Researcher: The target is a DUF2059 domain-containing protein, possibly just one domain of it: MTIFTGLKRFGAGMIVASSLAVASNAALAQELSDEHLAAARAAITALKSTDQFDAVIPGTAEQLKVNLIRANGDLQEIISATIDEEALKIVPRRSDLEKEAAAIYAKSFTKEELTAIADFYNSPAGKKLIDNGPLVTRELIKSAEIWSAGIARDLAENTNLALQKKIGERPKVQDEAKP

The starting design is a minibinder of 94 residues: SMDKAFEKLMEKVEERFEKSDVSEEDQEDFKEDLKEAFDAIKEDIEDTDDVHDIRTLIFLLLIMFQTNYADILEEDKELKEDVIDFFMLLVKLV

Backbone model:
Amino acid sequence: MTIFTGLKRFGAGMIVASSLAVASNAALAQELSDEHLAAARAAITALKSTDQFDAVIPGTAEQLKVNLIRANGDLQEIISATIDEEALKIVPRRSDLEKEAAAIYAKSFTKEELTAIADFYNSPAGKKLIDNGPLVTRELIKSAEIWSAGIARDLAENTNLALQKKIGERPKVQDEAKP
Amino acid sequence: SMDKAFEKLMEKVEERFEKSDVSEEDQEDFKEDLKEAFDAIKEDIEDTDDVHDIRTLIFLLLIMFQTNYADILEEDKELKEDVIDFFMLLVKLV
Repeated sequence: MTIFTGLKRFGAGMIVASSLAVASNAALAQELSDEHLAAARAAITALKSTDQFDAVIPGTAEQLKVNLIRANGDLQEIISATIDEEALKIVPRRSDLEKEAAAIYAKSFTKEELTAIADFYNSPAGKKLIDNGPLVTRELIKSAEIWSAGIARDLAENTNLALQKKIGERPKVQDEAKP
Repeated sequence: SMDKAFEKLMEKVEERFEKSDVSEEDQEDFKEDLKEAFDAIKEDIEDTDDVHDIRTLIFLLLIMFQTNYADILEEDKELKEDVIDFFMLLVKLV
């Protein structure tokens, strides 16, 4: 038994609601040039700023399977197959989010700024910044923690010495460490 | 390439099934479904320039596959990892 027998790509379907939205968005699109929106899409791709949303439809389908099968354990096969069929039909809805992202970026940045962003993040250095950024950030935080501990130690010791000079004795501290 | 990566996956699948007690019918279903998933992904790459739609399909097909073959994959963690690694490689290559 295969669940993929006769599987077809569902991305060719027509969306009637898009026709009505297109009429409204045509007025807005006249304010944003095709070249501006293309630059926005290039910048979004280079930044990978929407990549995290590629898992939304699959994750939603999986969660729905878990929920429905738990409540209807005797219907597991038909529930799973039905969710798979319906999820496949809505995969193309992912492109609607990308269109919205392009409009958001185009409203916030000029075409020239978006082109510069795309050029930098497509460069070897830009790609490395995107790919290694989380690691670099974690290492910086570790170093800052070590540095901060040193600051706290030195400030406390220097203050203790300065107060000793001013008041003639060492001030008491609640958790004094032995040398 | 994608085609070479798929061929390597199918070789590993055959090696794991040779030592398993998975029925021949379930072995053929598993392999046929992997091929159908790969073919669907290749078709999607040809049909669209939207890399996010392609990646969304790849993630969905991986989850569908893991759900349908959970019994096989939970009993053989190396096979499970090989399947996941293949789909993640396709995500990276797109």

How does it sit on the target?

Modeller: Every structure and outcome here is a prediction, with no experimental measurement behind it. The binder leans mainly on its third helix. At the polar end, its His52 hydrogen-bonds to target Asp54, Arg94 and Glu98, and its Arg55 forms salt bridges with target Asp51 and Asp54. Further along, binder Thr56, Phe59, Leu60, Ile63 and Met64 cover a largely nonpolar surface around target Pro58 and Leu88. The binder's second helix touches target Thr2 and Phe4.

Researcher: Each step mutates the best binder so far, the reference, and is compared with it. What happens with Asp33 to Val, Thr48 to Glu and Asn68 to Val?

Modeller: They give a large predicted loss. In the reference, Asp33 rests against target Thr2 and Phe4, Asn68 meets target Ile3, and Thr48 sits in a loop with no lasting target contact. The variant cannot be placed reliably, and no single mutation can be blamed.

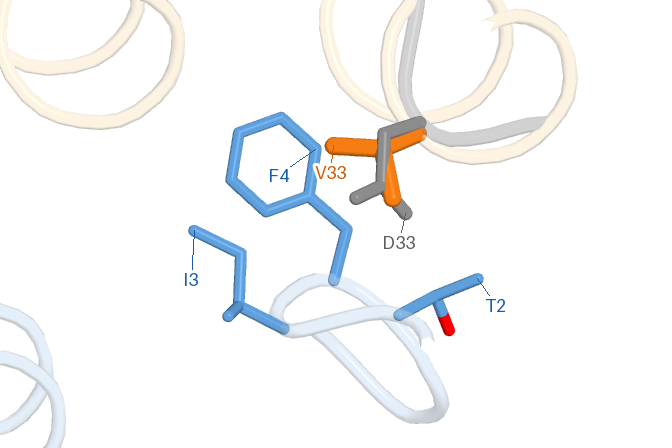
Asp33 to Val, overlaid on the reference pose near target Thr2, Ile3 and Phe4, with the old side chain gray, the new one orange and target residues blue. In every panel, a dashed line is a polar contact in that particular model; only those that persist from model to model count as bonds in the text.

Researcher: What about Asp53 to Trp?

Modeller: The binder is less likely to bind, by the model. Asp53, early in the third helix, hydrogen-bonds to the backbone of target Ser95. A bulky indole may not fit there, though the variant's position is too uncertain to tell.

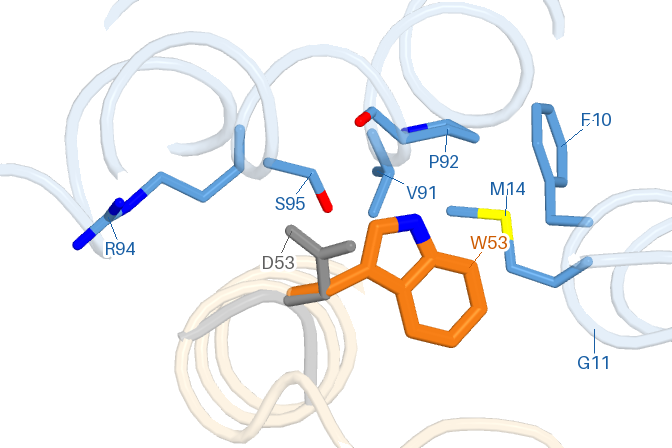
Asp53 to Trp, with target Val91, Pro92, Arg94 and Ser95.

Researcher: And Leu60 to Trp?

Modeller: The modelled interface deteriorates sharply. Leu60 lies midway along the third helix, against target Pro58, Ala87 and Leu88. No dependable pose emerges with tryptophan, which suggests that this nonpolar patch has limited room.

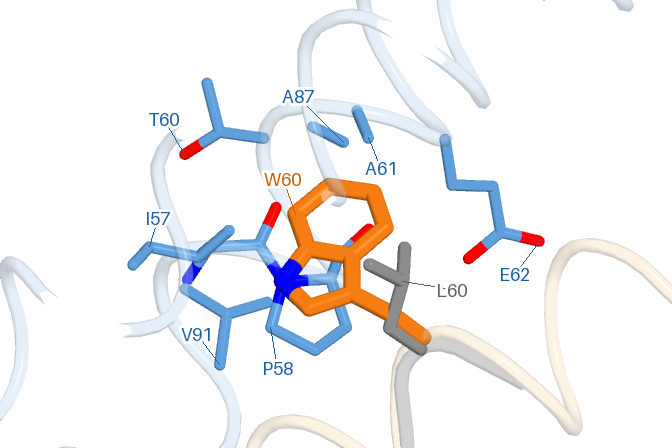
Leu60 to Trp, overlaid on the reference pose among target Pro58, Ala87 and Val91.

Researcher: How does Met64 to Thr fare?

Modeller: It is predicted to be very damaging. Met64, one turn further along, reaches target Phe4, Asp84 and Leu88. Threonine is shorter and more polar, so it probably cannot fill that space, and the binder finds no clear seat.

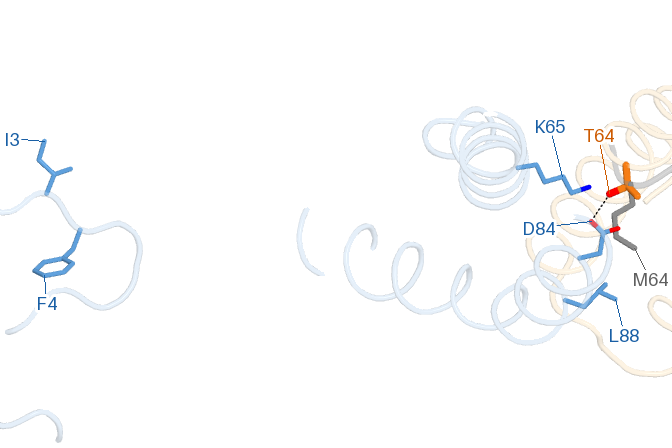
Met64 to Thr, with target Phe4, Asp84 and Leu88.

Researcher: What does Asp44 to Glu do?

Modeller: It brings a large predicted loss. Asp44, in the second helix, has no steady partner on the target, and glutamate keeps its charge while adding one methylene. Yet the pose becomes uncertain. The contacts do not explain this.

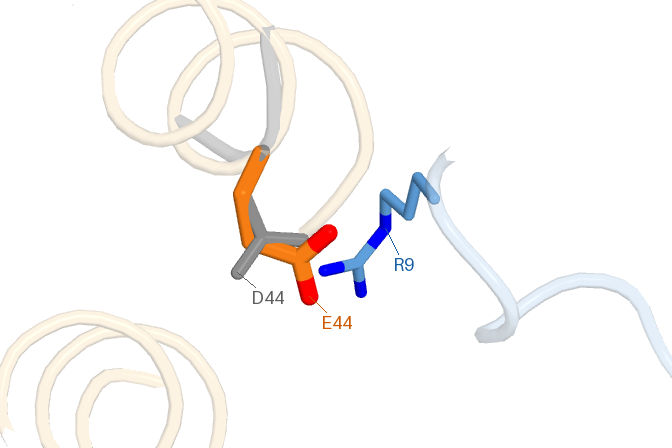
Asp44 to Glu, overlaid on the reference pose, with target Arg9.

Researcher: And Asp47 to Glu?

Modeller: By the model, that variant is far less likely to bind. Asp47, at the end of the second helix, also lacks a persistent target contact, and the variant has no trustworthy placement. Again the cause is unclear.

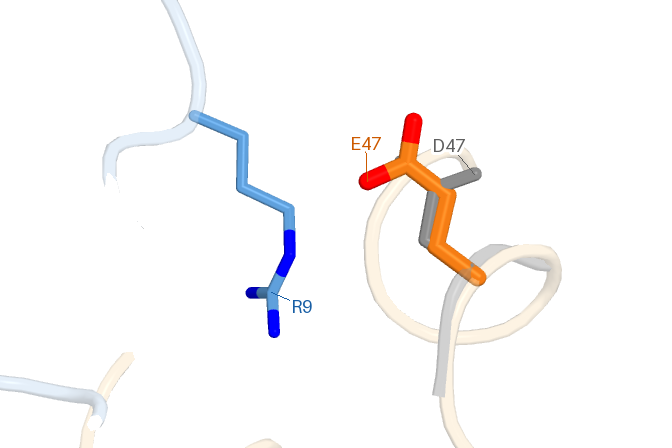
Asp47 to Glu, overlaid on the reference pose, with target Arg9.

Researcher: What comes of Thr56 to Tyr?

Modeller: The modelled interface deteriorates badly. Thr56, on the third helix, hydrogen-bonds to the backbone of target Asp54 and nestles against target Ile57, Pro58 and Val91. Its hydroxyl and methyl suit that mixed role. Tyrosine leaves the pose unresolved, plausibly because its ring is too large and holds the hydroxyl too far out.

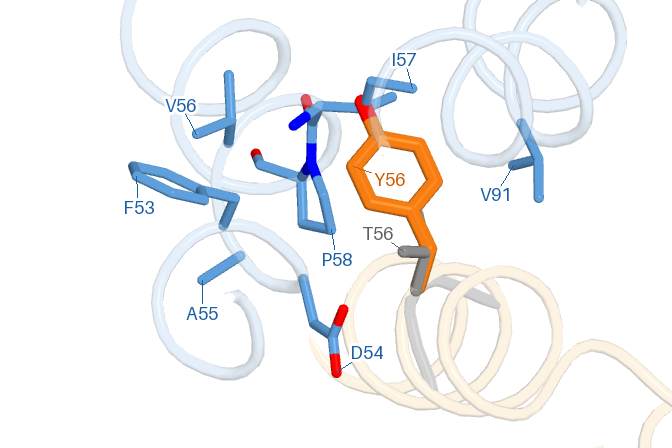
Thr56 to Tyr, overlaid on the reference pose among target Asp54, Ile57, Pro58 and Val91.

Researcher: How about Met64 to Leu?

Modeller: The predicted loss is large, and no reliable arrangement replaces methionine's packing against target Phe4, Asp84 and Leu88. Leucine is also hydrophobic and similar in size, so side-chain shape seems to matter here.

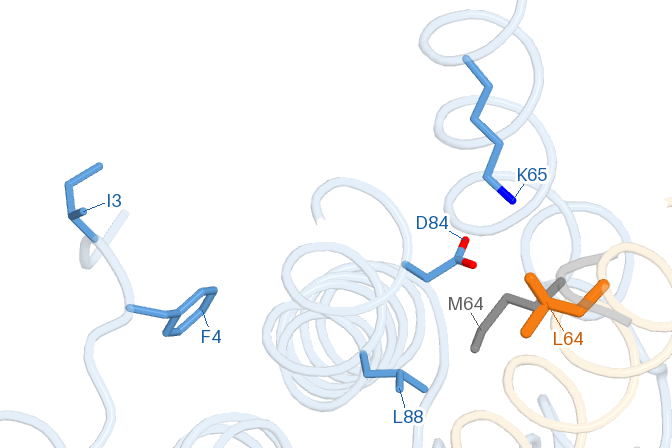
Met64 to Leu, with target Ile3, Phe4, Asp84 and Leu88.

Researcher: What happens with Arg55 to Asp?

Modeller: This is predicted to be severely damaging, so the starting design remains the reference. Arg55 pairs its positive charge with target Asp51 and Asp54. Aspartate would give up those salt bridges and probably be repelled, although the variant cannot be positioned with confidence.

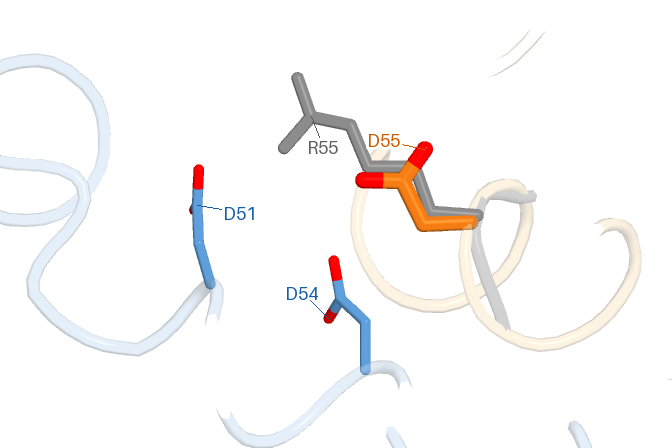
Arg55 to Asp, overlaid on the reference pose beside target Asp51 and Asp54.

Researcher: What about Asp29 to Ser, Glu36 to Ser and Asn68 to Asp?

Modeller: Together they give a predicted gain and become the new reference. On the second helix, position 29 loses its contact with target Thr2, while position 36 has no steady contact before or after. On the third, Asn68 touched target Ile3, whereas Asp68 lies near the like-charged target Asp84, normally unfavorable. These contacts do not account for the gain, and the credit cannot be divided.

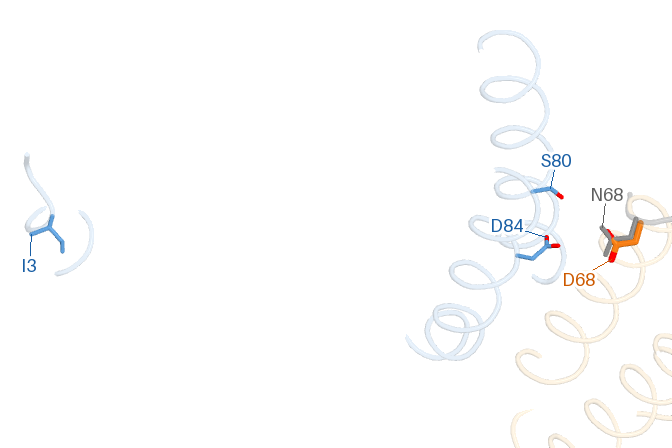
Asn68 to Asp, with target Ile3, Ser80 and Asp84.

Researcher: And Thr67 to Asn?

Modeller: The modelled interface improves, and the mutation is carried forward. Thr67, on the third helix, only grazed target Lys65 and Ser80. Asn67 hydrogen-bonds to target Glu62, probably because its amide reaches further than threonine's hydroxyl and can donate to the carboxylate.

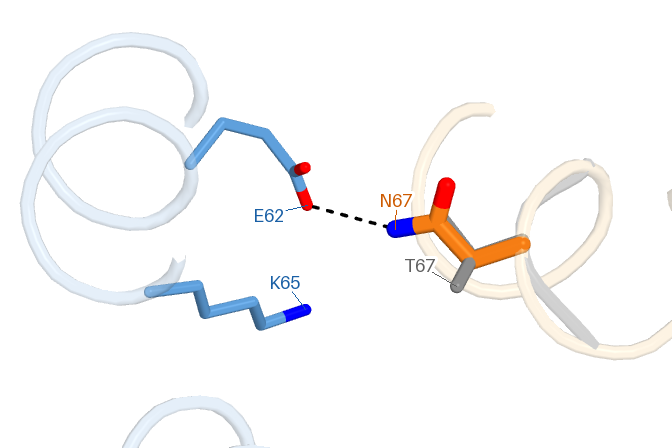
Thr67 to Asn, with the old binder overlaid on the new pose near target Glu62 and Lys65.

Researcher: What does Met64 to Leu do in this reference?

Modeller: It again causes a large predicted loss. Methionine here lies against target Asp84 and Leu88, and with leucine the binder has no convincing placement. The nearby mutations at binder positions 67 and 68 do not make leucine acceptable.

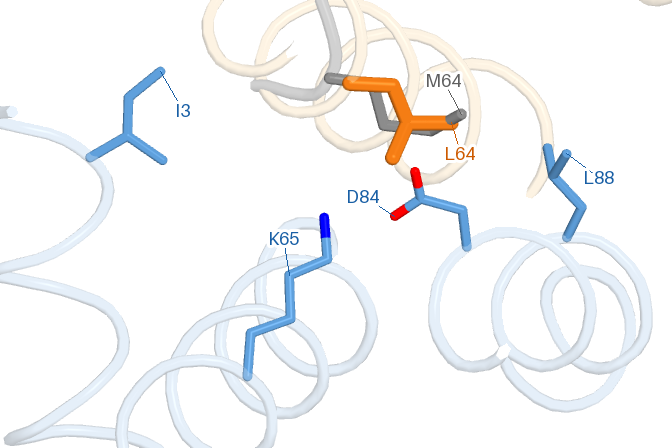
Met64 to Leu, with target Ile3, Lys65, Asp84 and Leu88.

Researcher: How do Asp33 to Ile, Ser36 to Phe and Leu60 to Val fare?

Modeller: That combination is much less likely to bind, by the model, and its pose is uncertain. Neither Asp33 nor Ser36 holds a steady contact in this reference, while Leu60 sits against target Pro58, Ala87 and Leu88. Valine may be too short for that patch, but this step does not isolate it.

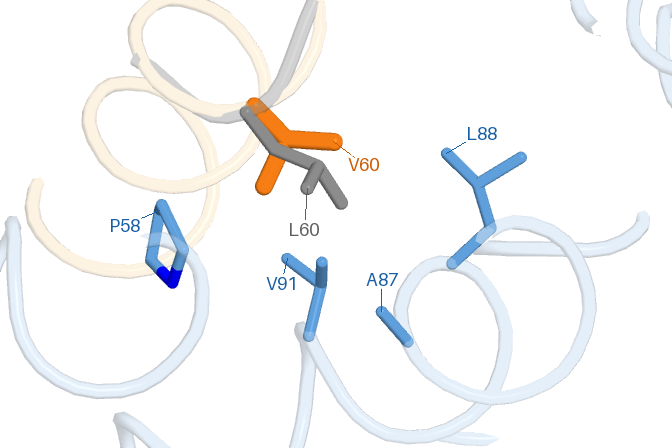
Leu60 to Val, overlaid on the reference pose among target Pro58, Ala87, Leu88 and Val91.

Researcher: What about Asp53 to Val?

Modeller: It gives a large predicted gain and joins the reference. Asp53 touched target Pro92 and hydrogen-bonded to the backbone of target Ser95. Valine gives up that bond but fits against target Pro92, Arg94 and Ser95. Given the loss with tryptophan, the site seems to favor a compact nonpolar group, which also avoids the cost of stripping water from a charge.

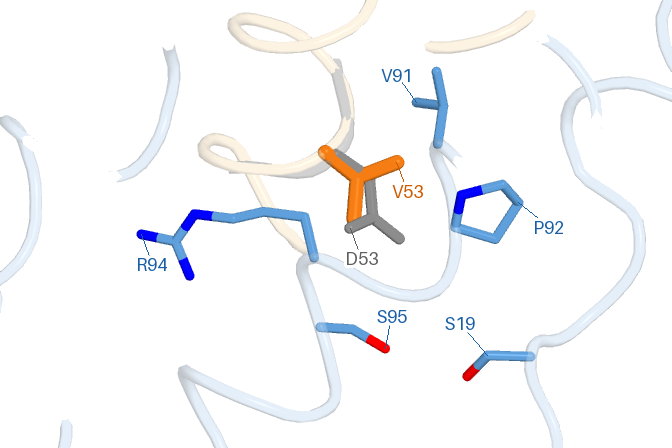
Asp53 to Val, with target Pro92, Arg94 and Ser95.

Researcher: And Asp33 to Ala?

Modeller: That is predicted to be tolerated, with no real change, so the reference stays. In this reference Asp33 hydrogen-bonds to target Thr2 and lies against both it and target Phe4. Alanine keeps none of this, the pose shifts, and binder Leu61 loses target Leu7. Those contacts appear dispensable.

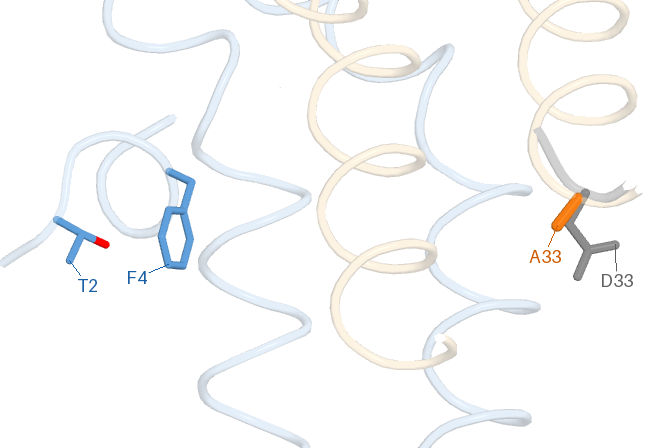
Asp33 to Ala, with target Thr2 and Phe4.

Researcher: What comes of Ser36 to Thr, Glu43 to Ile and Met64 to Ile?

Modeller: The modelled interface holds about level, and the mutations are not kept. Thr36 settles against target Phe4, Leu7 and Lys8, which serine only brushed. Ile43 meets target Ala12, where glutamate had no stable partner, while binder Leu61 loses target Leu7. Ile64 retains methionine's contacts with target Ile3, Phe4, Asp84 and Leu88. Isoleucine may fit better than leucine, though the accompanying mutations or Val53 could be compensating.

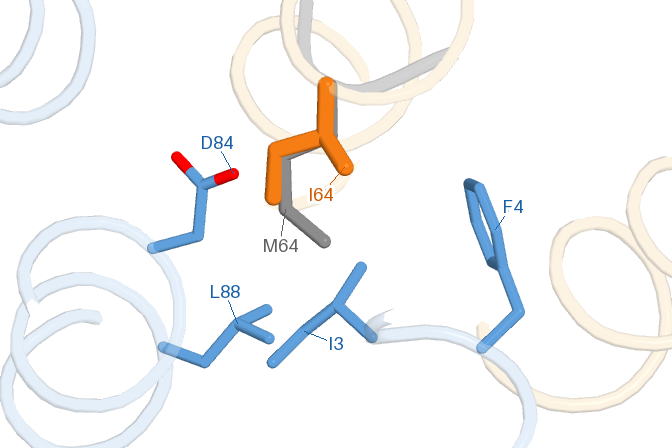
Met64 to Ile, with target Ile3, Phe4, Asp84 and Leu88.

Researcher: What does His52 to Asp do?

Modeller: It is predicted to be highly damaging. Histidine's hydrogen bonds to target Asp54, Arg94 and Glu98 disappear. Aspartate still touches target Arg94 and Glu98, but puts a negative charge near target Asp51 and Glu98, so repulsion probably contributes. The pose also shifts, separating binder Asp33, Asp50 and Leu61 from target Phe4, Ser95 and Leu7, respectively.

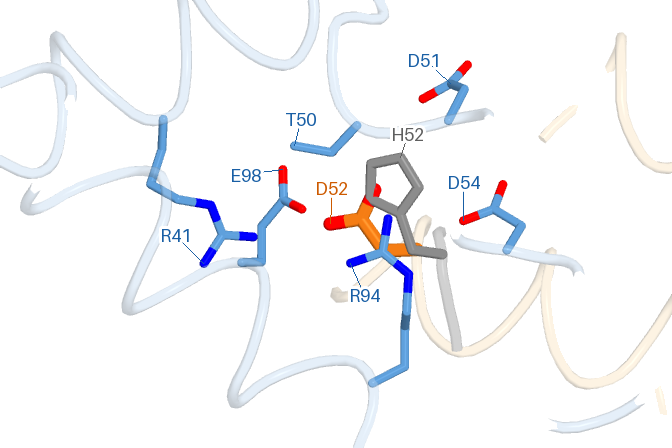
His52 to Asp, with target Asp51, Asp54, Arg94 and Glu98.

Researcher: How about Asp33 to His, Leu61 to Ala and Tyr69 to Phe?

Modeller: The result is a large predicted loss. Asp33 engaged target Thr2 and Phe4, while on the third helix Leu61 met target Leu7 and Tyr69 skimmed target Thr2. The binder shifts, and none of the replacements keeps a steady contact. Similar contacts vanished harmlessly with Asp33 to Ala, so they explain little, and the responsible mutation is unknown.

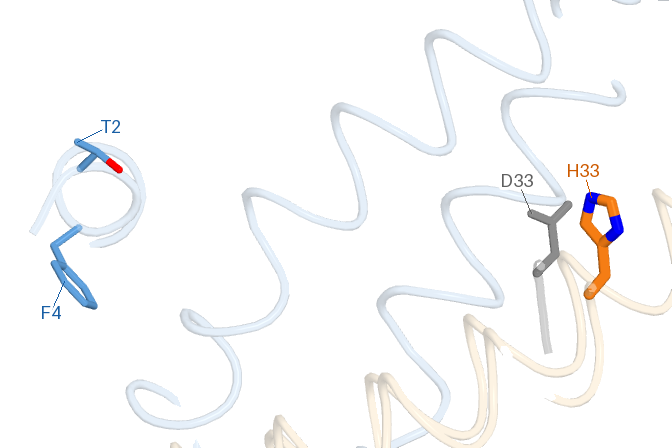
Asp33 to His, with target Thr2 and Phe4.

Researcher: Which design is best overall?

Modeller: The one carrying Asp29 to Ser, Glu36 to Ser, Asp53 to Val, Thr67 to Asn and Asn68 to Asp. It has a confidently modelled interface and a large predicted gain over the start. Its sequence is: SMDKAFEKLMEKVEERFEKSDVSEEDQESFKEDLKSAFDAIKEDIEDTDDVHVIRTLIFLLLIMFQNDYADILEEDKELKEDVIDFFMLLVKLV

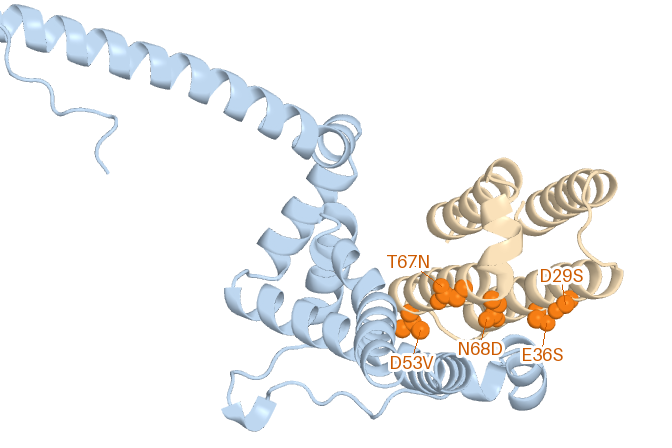
The whole final complex, with the target pale blue, the binder pale orange and the side chains that differ from the start as orange spheres.

Researcher: So what does this target want from a binder?

Modeller: The predictions favor an interface carried by the binder's third helix. At one end, they favor the hydrogen-bonding His52 and the positive Arg55 facing target Asp51 and Asp54, with a compact, nonpolar Val53 by target Pro92. In the middle, they favor the small Thr56 bonding to the target backbone, and Leu60 on the patch around target Pro58, flanked by binder Phe59 and Ile63, which remain untested. Further on, they favor methionine at binder position 64, or possibly isoleucine, against target Leu88, and Asn67 bonding to target Glu62. The contacts of binder Asp33 seem to matter less.

They disfavor aspartate at binder positions 52 and 55, large aromatics at 53, 56 and 60, and threonine or leucine at 64. They also disfavor glutamate at 44 and 47, so even a conservative mutation outside the steady contacts can carry a large predicted cost.